# Fitting an antibody to a helical patch on holo-ACP synthase

A surface that mixes oily and charged side chains poses a double problem: a binder must cover the nonpolar groups while leaving the polar ones with partners or water. This site on holo-ACP synthase, from Elusimicrobia bacterium UBA7019, was such a surface, formed mostly by helices. The binder was an antibody Fv, with its heavy and light chains each numbered sequentially. All structures and binding effects described here were computed, and none was measured.

Target sequence: MNIGIDIEEIKRFQKLLKDKNFIELVFSRDEIEYCSSKKKNAVQHFAVRFAGKEAVWKAINKSKKLVITDISFKNSVLGKPEVYIKGKKASYIDISFSHNKTTVVAVAVSSK

Starting antibody: VH: EVQLQQSGTVLARPGTSVKMSCKASGYDFEDKFMHWVKQRPGQGLEWIGSIIPLVDITNYKQKFKGKAKLTAVTSASTAYMEVNSLTNEDSAVYYCTRLDSDIGFDYWGQGTLVTVSA VL: DIQMTQTTSSLSASLGDRVTIGCRASQDINNRLNWYQQKPDGAVRLLIYYVDKLQSGVPSRFSGSGSGTHFSLTISNLEQEDIGTYFCHQESPRHSTFGSGTKLEIK

Computed backbone of the complex, before any changes:
Amino acid sequence: MNIGIDIEEIKRFQKLLKDKNFIELVFSRDEIEYCSSKKKNAVQHFAVRFAGKEAVWKAINKSKKLVITDISFKNSVLGKPEVYIKGKKASYIDISFSHNKTTVVAVAVSSK
Amino acid sequence: EVQLQQSGTVLARPGTSVKMSCKASGYDFEDKFMHWVKQRPGQGLEWIGSIIPLVDITNYKQKFKGKAKLTAVTSASTAYMEVNSLTNEDSAVYYCTRLDSDIGFDYWGQGTLVTVSA
Amino acid sequence: DIQMTQTTSSLSASLGDRVTIGCRASQDINNRLNWYQQKPDGAVRLLIYYVDKLQSGVPSRFSGSGSGTHFSLTISNLEQEDIGTYFCHQESPRHSTFGSGTKLEIK
């Protein structure tokens, strides 16, 4: 069992999220649609998914062949975030997101 | 005004590595992508990759993965590129250029000439 | 990867001429198409971005057009300082690609 954790300041992402190239490089189409739908809360939702990518990378990147831009999240029909690696669902990884007014945190646990 | 100042000419032997620099001024260095571009003698421009210093994310053209390494030191407003395992095919001028995502590569360094010879 | 094709590798024209340089993308690039000039000394500058937008400080005799996969750079009233090589460029976070370039000489 492997664990990764990452923490990010929401404020630092406000500038980056104005950069279309950053958004398109780091986030999947599904993530962009989901996070953008949150309107004024979009920055928080993008930030926590970035932290999630880092957490997953820390948990599973044993050979250094994976990059954080290979990692994405999509909510199930019940609203649970699910992890995707290079577009394929990774059911062996669980992810949890949390935040306060200034900070986001993500924890990833891998059974492999 | 935005300026990108690159390090000087390098003469290198095959099998070694070279690390070149691109010092930025006139803007918030960490917030914008820095890109690197290769040009062999008499050839066109070839994109190598990019880095965004604020979050230390890099992206490379496939042929340069493992060949080039992009880094940045935010406190010095300087981006670096290291090219390893040098061969004659690595003899080129290397440019750094800033990306403004609403515009394009709007500022370019003067280029660093690397010559690899036995 | 997206390929950018400039079929004309070199052009020779007279002062005052109007020249057009073409560029073709292997797929639709959402008009993320820029044009760069490289002077004989190696200096590179942006001329046109997003197909047809003129960069600050670039003379209005430069213009761009096209859409989808076919794009053009036009230089009207050619001047001596326009000597150089012109590159089209598809810009995206994952697929940045330059055309092979078109060298322009003044006869």
């Amino acid at each position: 069992m492997n664990i990764g954790i990452d923490i990010e300041e929401i404020k630092r992402f406000q500038k980056l999220l104005k950069d279309k190239n950053f958004i398109e490089l780091v986030f999947s189409r599904d993530e962009i649609e989901y996070c953008s739908s949150k309107k004024k809360n979009a920055v928080q939702h993008f930030a926590v998914r970035f932290a999630g990518k880092e957490a997953v990378w820390k948990a599973i990147n044993k050979s250094k062949k994976l990059v954080i831009t290979d990692i994405s999240f999509k909510n199930s029909v019940l609203g649970k975030p699910e992890v995707y690696i290079k577009g394929k669902k990774a059911s062996y990884i669980d992810i949890s997101f949390s935040h306060n007014k200034t900070t986001v945190v993500a924890v990833a646990v891998s059974s492999k | 005004e935005v300026q990108l100042q690159q390090s000087g000419t390098v003469l290198a032997r095959p099998g070694t590595s070279v690390k070149m620099s691109c010092k930025a001024s006139g803007y918030d260095f960490e917030d914008k992508f820095m890109h690197w571009v290769k040009q062999r003698p008499g050839q066109g421009l070839e994109w190598i990759g990019s880095i965004i210093p604020l979050v230390d994310i890099t992206n490379y053209k496939q042929k340069f993965k493992g060949k080039a390494k992009l880094t940045a030191v935010t406190s010095a407003s300087t981006a670096y590129m290291e090219v390893n395992s040098l061969t004659n095919e690595d003899s080129a001028v290397y440019y750094c250029t800033r990306l403004d995502s609403d515009i394009g590569f709007d500022y370019w360094g003067q280029g660093t000439l690397v010559t690899v010879s036995a | 990867d997206i390929q950018m094709t400039q079929t004309t590798s070199s052009l020779s024209a007279s002062l005052g001429d109007r020249v057009t340089i073409g560029c073709r993308a292997s797929q639709d690039i959402n008009n993320r198409l820029n044009w760069y000039q490289q002077k004989p000394d190696g200096a590179v500058r942006l001329l046109i971005y997003y197909v047809d937008k003129l960069q600050s400080g670039v003379p209005s005799r430069f213009s761009g057009s096209g859409s989808g996969t076919h794009f053009s750079l036009t230089i009207s009233n050619l001047e001596q300082e326009d000597i150089g090589t012109y590159f089209c460029h598809q810009e995206s976070p994952r697929h940045s690609t330059f055309g092979s370039g078109t060298k322009l000489e003044i006869k």

In the starting model, heavy CDR-H2 lay against the target's Leu16, Phe22, Phe50 and Ile68. CDR-H1 reached target Lys15, while CDR-H3 and the light chain gathered around target Asn21, Glu24 and Leu25.

## The heavy-chain loops

Round 1 introduced three heavy-chain replacements: glutamate 30 to arginine, aspartate 31 to glutamate and aspartate 102 to proline. Predicted affinity fell. Heavy Glu31 kept the salt bridge that aspartate had made with target Lys15, and positions 30 and 102 had no steady contact before or after. However, heavy Asp28 lost its own bridge to that lysine, which may explain the decline.

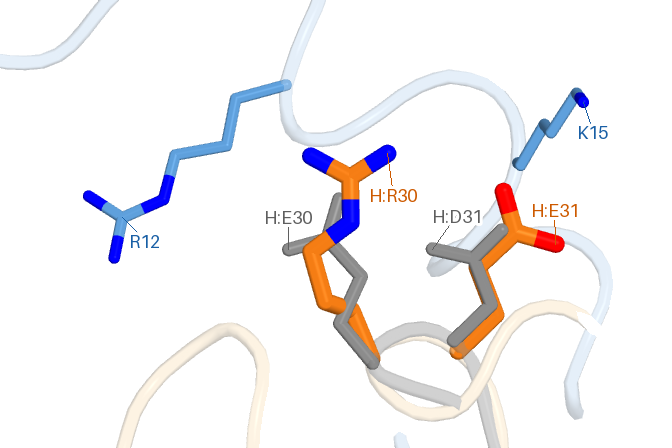
Heavy aspartate 31 to glutamate and glutamate 30 to arginine are shown with target Arg12 and Lys15, with old side chains gray, new ones orange and target residues blue. Throughout, dashed lines are the polar contacts of just the one model drawn; some don't hold up in repeat predictions, and the text doesn't count them.

In round 2, the computed affinity conferred by heavy isoleucine 57 to phenylalanine, serine 101 to glutamate and aspartate 102 to glutamine trailed far behind that of the best design so far, still the starting antibody. Heavy Ile57 had touched target Phe50 and Ile68, and heavy Ser101 had hydrogen-bonded to target Asp19. The variant could not be placed reliably, but a glutamate facing Asp19 would invite repulsion.

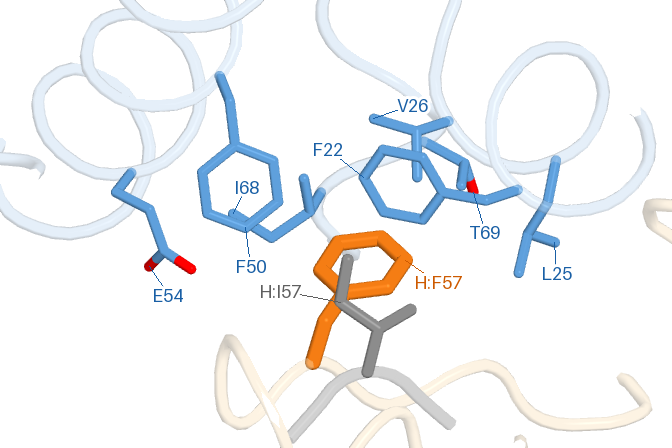
Heavy isoleucine 57 to phenylalanine is shown with target residues including Phe22, Phe50 and Ile68.

## CDR-L3 and the loops around Asn21

Computationally, the round 3 antibody, carrying light proline 93 to arginine and arginine 94 to isoleucine, bound far less favorably than the best design so far. Light Pro93 had rested against target Asn21, Glu24 and Leu25, while light Arg94 had hydrogen-bonded to the backbone of Leu25. No trustworthy complex emerged. Losing proline's rigidity or arginine's hydrogen-bond donors could each have unsettled this loop.

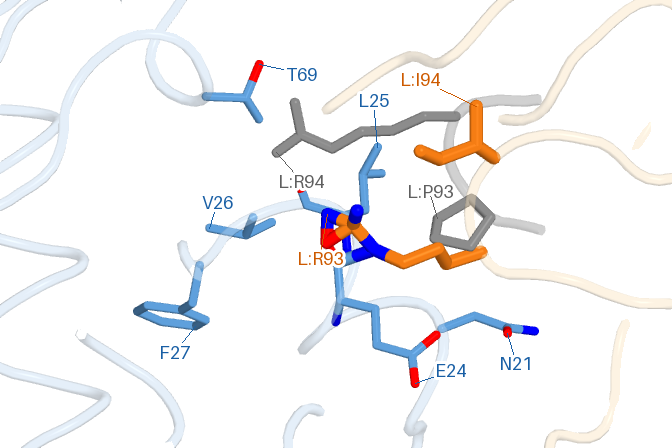
Light proline 93 to arginine and arginine 94 to isoleucine are shown with target residues including Asn21, Glu24 and Leu25.

Round 4 combined heavy serine 101 to arginine and aspartate 102 to glycine with light arginine 94 to isoleucine, and predicted affinity dropped steeply. The binding geometry was left uncertain. Arginine might seem a natural partner for target Asp19, but it is much longer than the serine that had bonded there. Crowding was one possibility, though the light-chain replacement shared with round 3 was equally suspect.

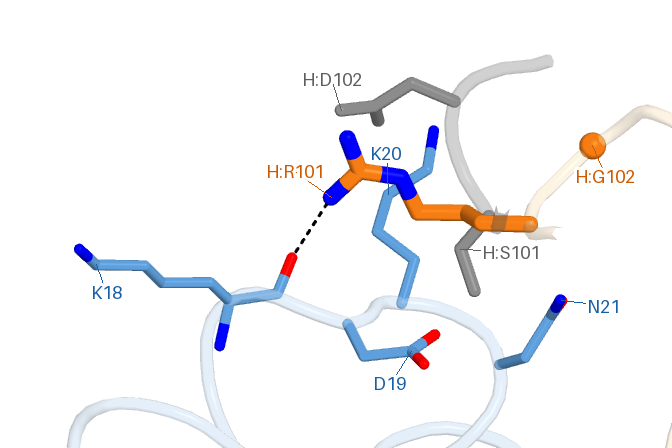
Heavy serine 101 to arginine and aspartate 102 to glycine are shown with target Lys18, Asp19, Lys20 and Asn21.

In round 5, heavy phenylalanine 33 to tryptophan and leucine 99 to isoleucine, with light arginine 32 to glutamine, gave a modelled affinity far below that of the best design so far. Heavy Phe33 had covered target Asn21, Phe22 and Leu25, heavy Leu99 had touched Asn21, and light Arg32 had formed a salt bridge with target Glu24. Without a dependable structure, a bulkier ring, altered branching and a missing charge all remained possible causes.

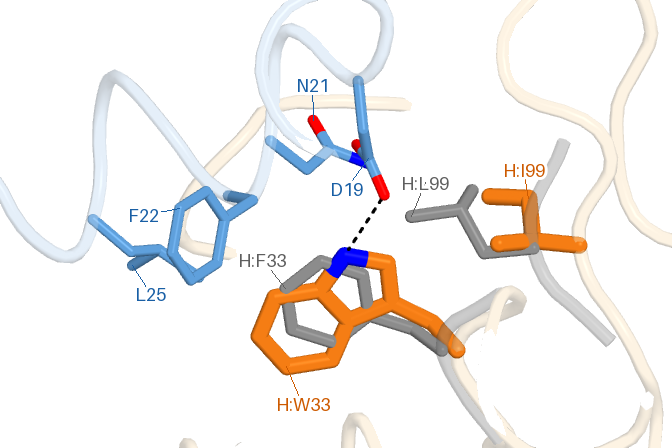
Heavy phenylalanine 33 to tryptophan and leucine 99 to isoleucine are shown with target Asp19, Asn21, Phe22 and Leu25.

## CDR-H2 and its neighbors

The round 6 antibody, with heavy leucine 54 to aspartate and light arginine 94 to glycine, was predicted to bind much more weakly and found no convincing orientation. Heavy Leu54 had leaned on target Leu16 and made a backbone hydrogen bond to target Arg12. Aspartate would put a charge beside that leucine, while glycine would strip away the side chain lying against target Leu25.

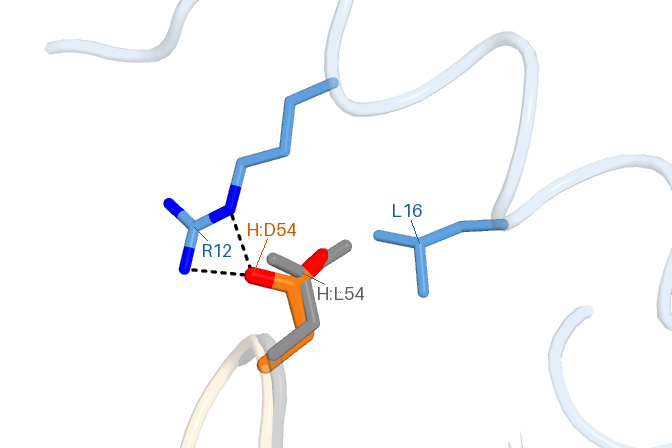
Heavy leucine 54 to aspartate is shown with target Arg12 and Leu16.

Round 7 changed heavy valine 55 to phenylalanine and isoleucine 57 to leucine, and predicted affinity rose. Valine had touched target Leu16, Phe22 and Phe50; the ring kept these contacts and also reached Arg12 and Phe13. Heavy Leu57 stayed on target Ile68 but gave up Phe50, and light Arg32 gained contact with target Lys20. Fuller coverage of an aromatic-rich patch was the likeliest reason, although the replacements were not tested separately. Both were carried forward.

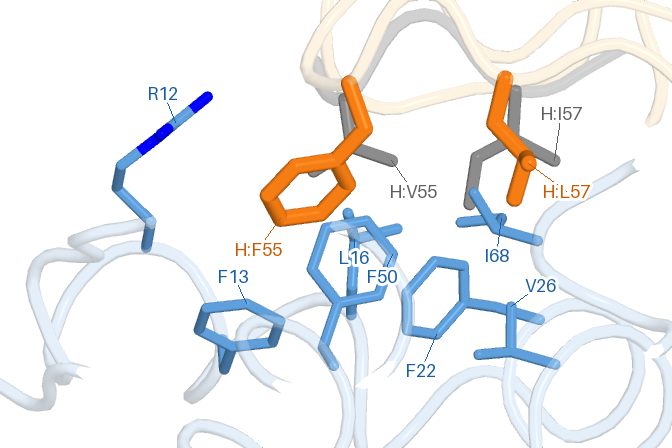
Heavy valine 55 to phenylalanine and isoleucine 57 to leucine are shown with target residues including Arg12, Phe13, Leu16, Phe22, Phe50 and Ile68.

In round 8, the computed affinity conferred by heavy aspartate 31 to asparagine, isoleucine 103 to valine and phenylalanine 105 to leucine exceeded that of the best design so far. Heavy Asn31 still lay against target Lys15, without the former salt bridge, and the other positions made no steady contact before or after. The contacts did not explain the gain, but that bridge appeared dispensable, perhaps because heavy Asp28 already paired with the lysine. All three replacements were kept.

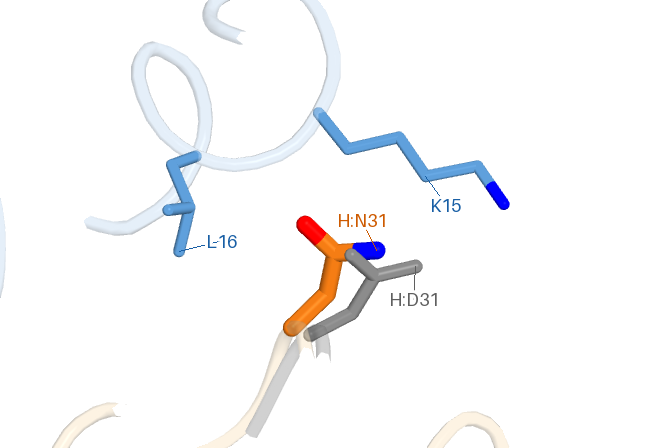
Heavy aspartate 31 to asparagine is shown with target Lys15 and Leu16.

Computationally, the round 9 antibody, carrying heavy isoleucine 52 to valine with light serine 92 to aspartate and histidine 95 to threonine, bound more favorably than the best design so far, and took its place. The smaller heavy Val52 retained contact with target Leu16. Light position 92 lost a glancing contact with target Asn21, and light position 95 had no lasting contact in either form. Nothing in these contacts accounted for the improvement.

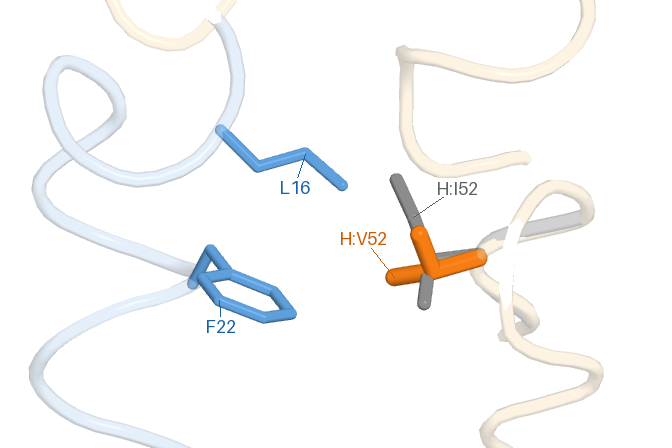
Heavy isoleucine 52 to valine is shown with target Leu16 and Phe22.

## Where polar and nonpolar contacts meet

Round 10 changed heavy phenylalanine 29 to leucine, leucine 99 to threonine and serine 101 to glycine, and predicted affinity fell sharply. By then, heavy Ser101 hydrogen-bonded to target Asp19 and Asn21, with a backbone bond to Lys20. Glycine offered only a backbone bond to Asn21, which heavy Thr99 merely grazed. Position 29 stayed out of contact, and although heavy Asn31 reached target Leu16, heavy Asp28 lost its salt bridge. The thinner polar network probably contributed.

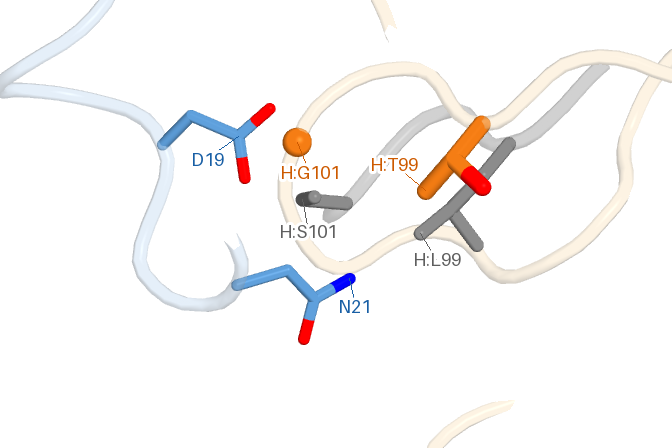
Heavy serine 101 to glycine and leucine 99 to threonine are shown with target Asp19 and Asn21.

In round 11, heavy phenylalanine 33 to leucine, leucine 54 to alanine and leucine 57 to lysine left the expected affinity far short of that of the best design so far. The model settled on no reliable arrangement. The first two replacements shrank side chains that had covered target Leu25 and Leu16, respectively. The third put a charge where leucine now touched target Phe22 and Ile68, plausibly a poor trade on an oily surface.

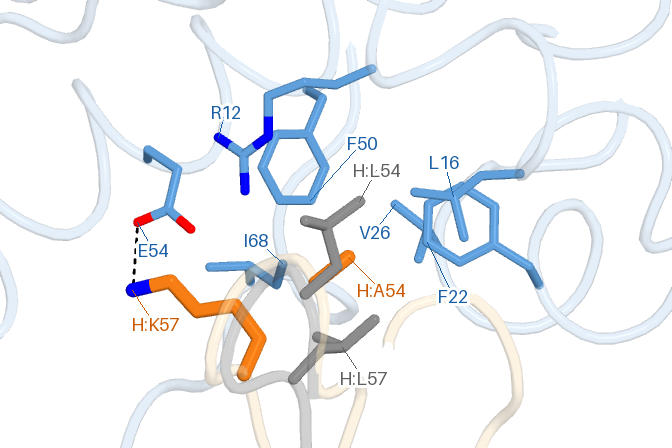
Heavy leucine 57 to lysine and leucine 54 to alanine are shown with target residues including Arg12, Leu16, Phe22 and Ile68.

The round 12 antibody, with heavy asparagine 31 to aspartate, phenylalanine 33 to leucine and phenylalanine 55 to leucine, was computed to bind far less favorably. Heavy Asp31 restored the bridge to target Lys15, but heavy Leu33 lost target Asn21 and Leu25, and heavy Leu55 lost target Arg12. Heavy Ser101 also lost its hydrogen bonds to target Asp19 and Asn21. The regained bridge and a few new contacts nearby apparently could not offset these losses.

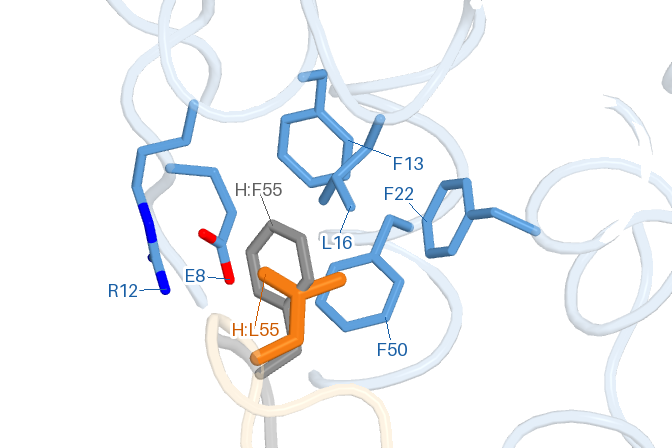
Heavy phenylalanine 55 to leucine is shown with target residues including Arg12, Phe13, Leu16, Phe22 and Phe50.

## The aromatic patch and the charged rim

Round 13 changed heavy leucine 54 to phenylalanine and phenylalanine 55 to methionine, and predicted affinity dropped greatly. Both original residues had touched target Arg12 and Leu16, but the new contacts could not be established. The pair stayed hydrophobic, suggesting that shape, including where the ring sat, mattered as well as oiliness.

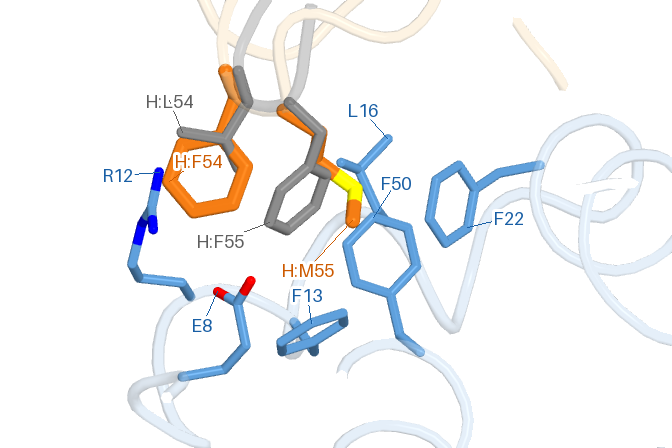
Heavy phenylalanine 55 to methionine and leucine 54 to phenylalanine, laid onto the earlier design's pose, are shown with target residues including Arg12, Phe13 and Leu16.

In round 14, heavy aspartate 28 to tryptophan and light arginine 32 to tryptophan conferred a modelled affinity far below that of the best design so far, with no credible bound structure. The original residues had formed salt bridges with target Lys15 and Glu24, respectively, and the arginine also hydrogen-bonded to target Asn21. Large neutral rings could supply neither charge pair, a likely cost.

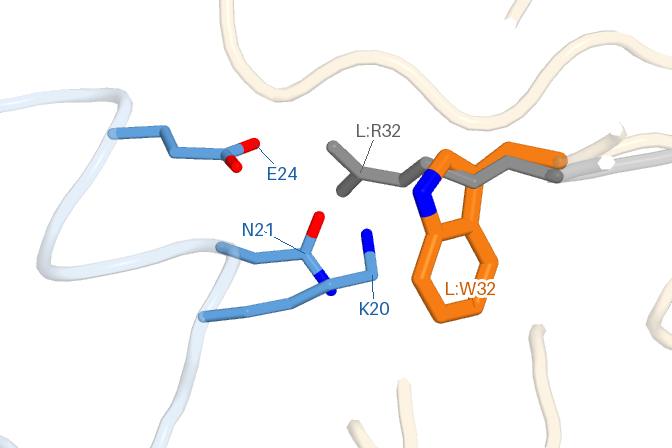
Light arginine 32 to tryptophan is shown with target Lys20, Asn21 and Glu24.

Computationally, the round 15 antibody, carrying heavy phenylalanine 55 to proline and light tyrosine 50 to asparagine, bound much less favorably than the best design so far. Light position 50 made no steady contact either way. Heavy Pro55 fell short of target Arg12 and Phe13, as valine had. In addition, heavy Val52 lost target Leu16, and heavy Leu54 lost its hold on Arg12, including the backbone hydrogen bond. Proline may therefore have distorted the loop as well as removing the aromatic ring.

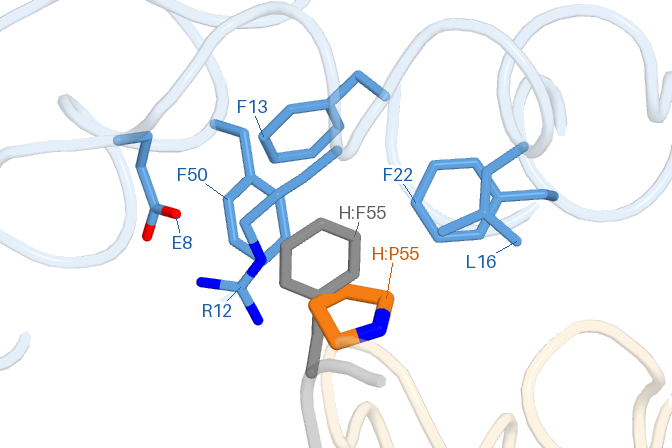
Heavy phenylalanine 55 to proline is shown with target residues including Arg12, Phe13, Leu16, Phe22 and Phe50.

## What the target asked of a binder

The best design overall came from round 9 and combined the replacements of rounds 7, 8 and 9. Its interface was modelled with confidence, and its predicted binding was far better than that of the starting antibody.

Final antibody: VH: EVQLQQSGTVLARPGTSVKMSCKASGYDFENKFMHWVKQRPGQGLEWIGSIVPLFDLTNYKQKFKGKAKLTAVTSASTAYMEVNSLTNEDSAVYYCTRLDSDVGLDYWGQGTLVTVSA VL: DIQMTQTTSSLSASLGDRVTIGCRASQDINNRLNWYQQKPDGAVRLLIYYVDKLQSGVPSRFSGSGSGTHFSLTISNLEQEDIGTYFCHQEDPRTSTFGSGTKLEIK

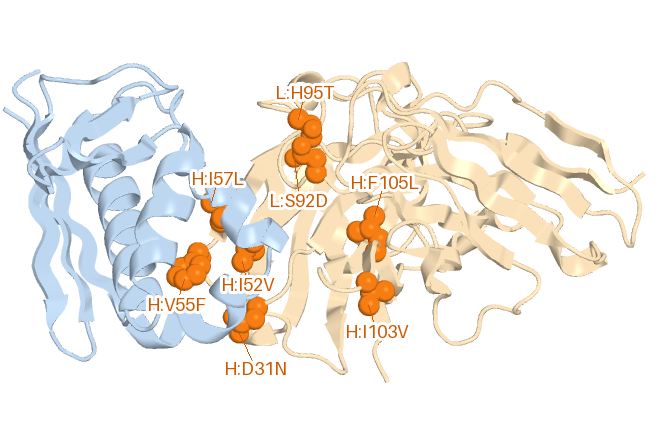
The whole final complex is shown with the target pale blue, the antibody pale orange and the side chains that differ from the start as orange spheres.

Because replacements always came in groups, preferences at single positions remained inferences. The predictions favored a nonpolar CDR-H2, with heavy Phe55 spanning target Arg12, Phe13, Leu16, Phe22 and Phe50, flanked by aliphatic side chains at heavy 52, 54 and 57. Heavy Phe33 and light Pro93 covered target Asn21 and Leu25, and heavy Leu99 supported Asn21.

Around this core, the predictions favored a small hydroxyl at heavy 101 for target Asp19 and Asn21, an acid at heavy 28 for target Lys15, and light Glu91 bonding to Asn21. Arginines at light 32 and 94 served target Glu24 and the Leu25 backbone, while heavy 31 could be neutral. The predictions argued against charges at heavy 54 or 57, exchanging the phenylalanines at heavy 33 or 55, replacing the heavy 101 serine with glycine or a long charged side chain, and giving up those light-chain arginines.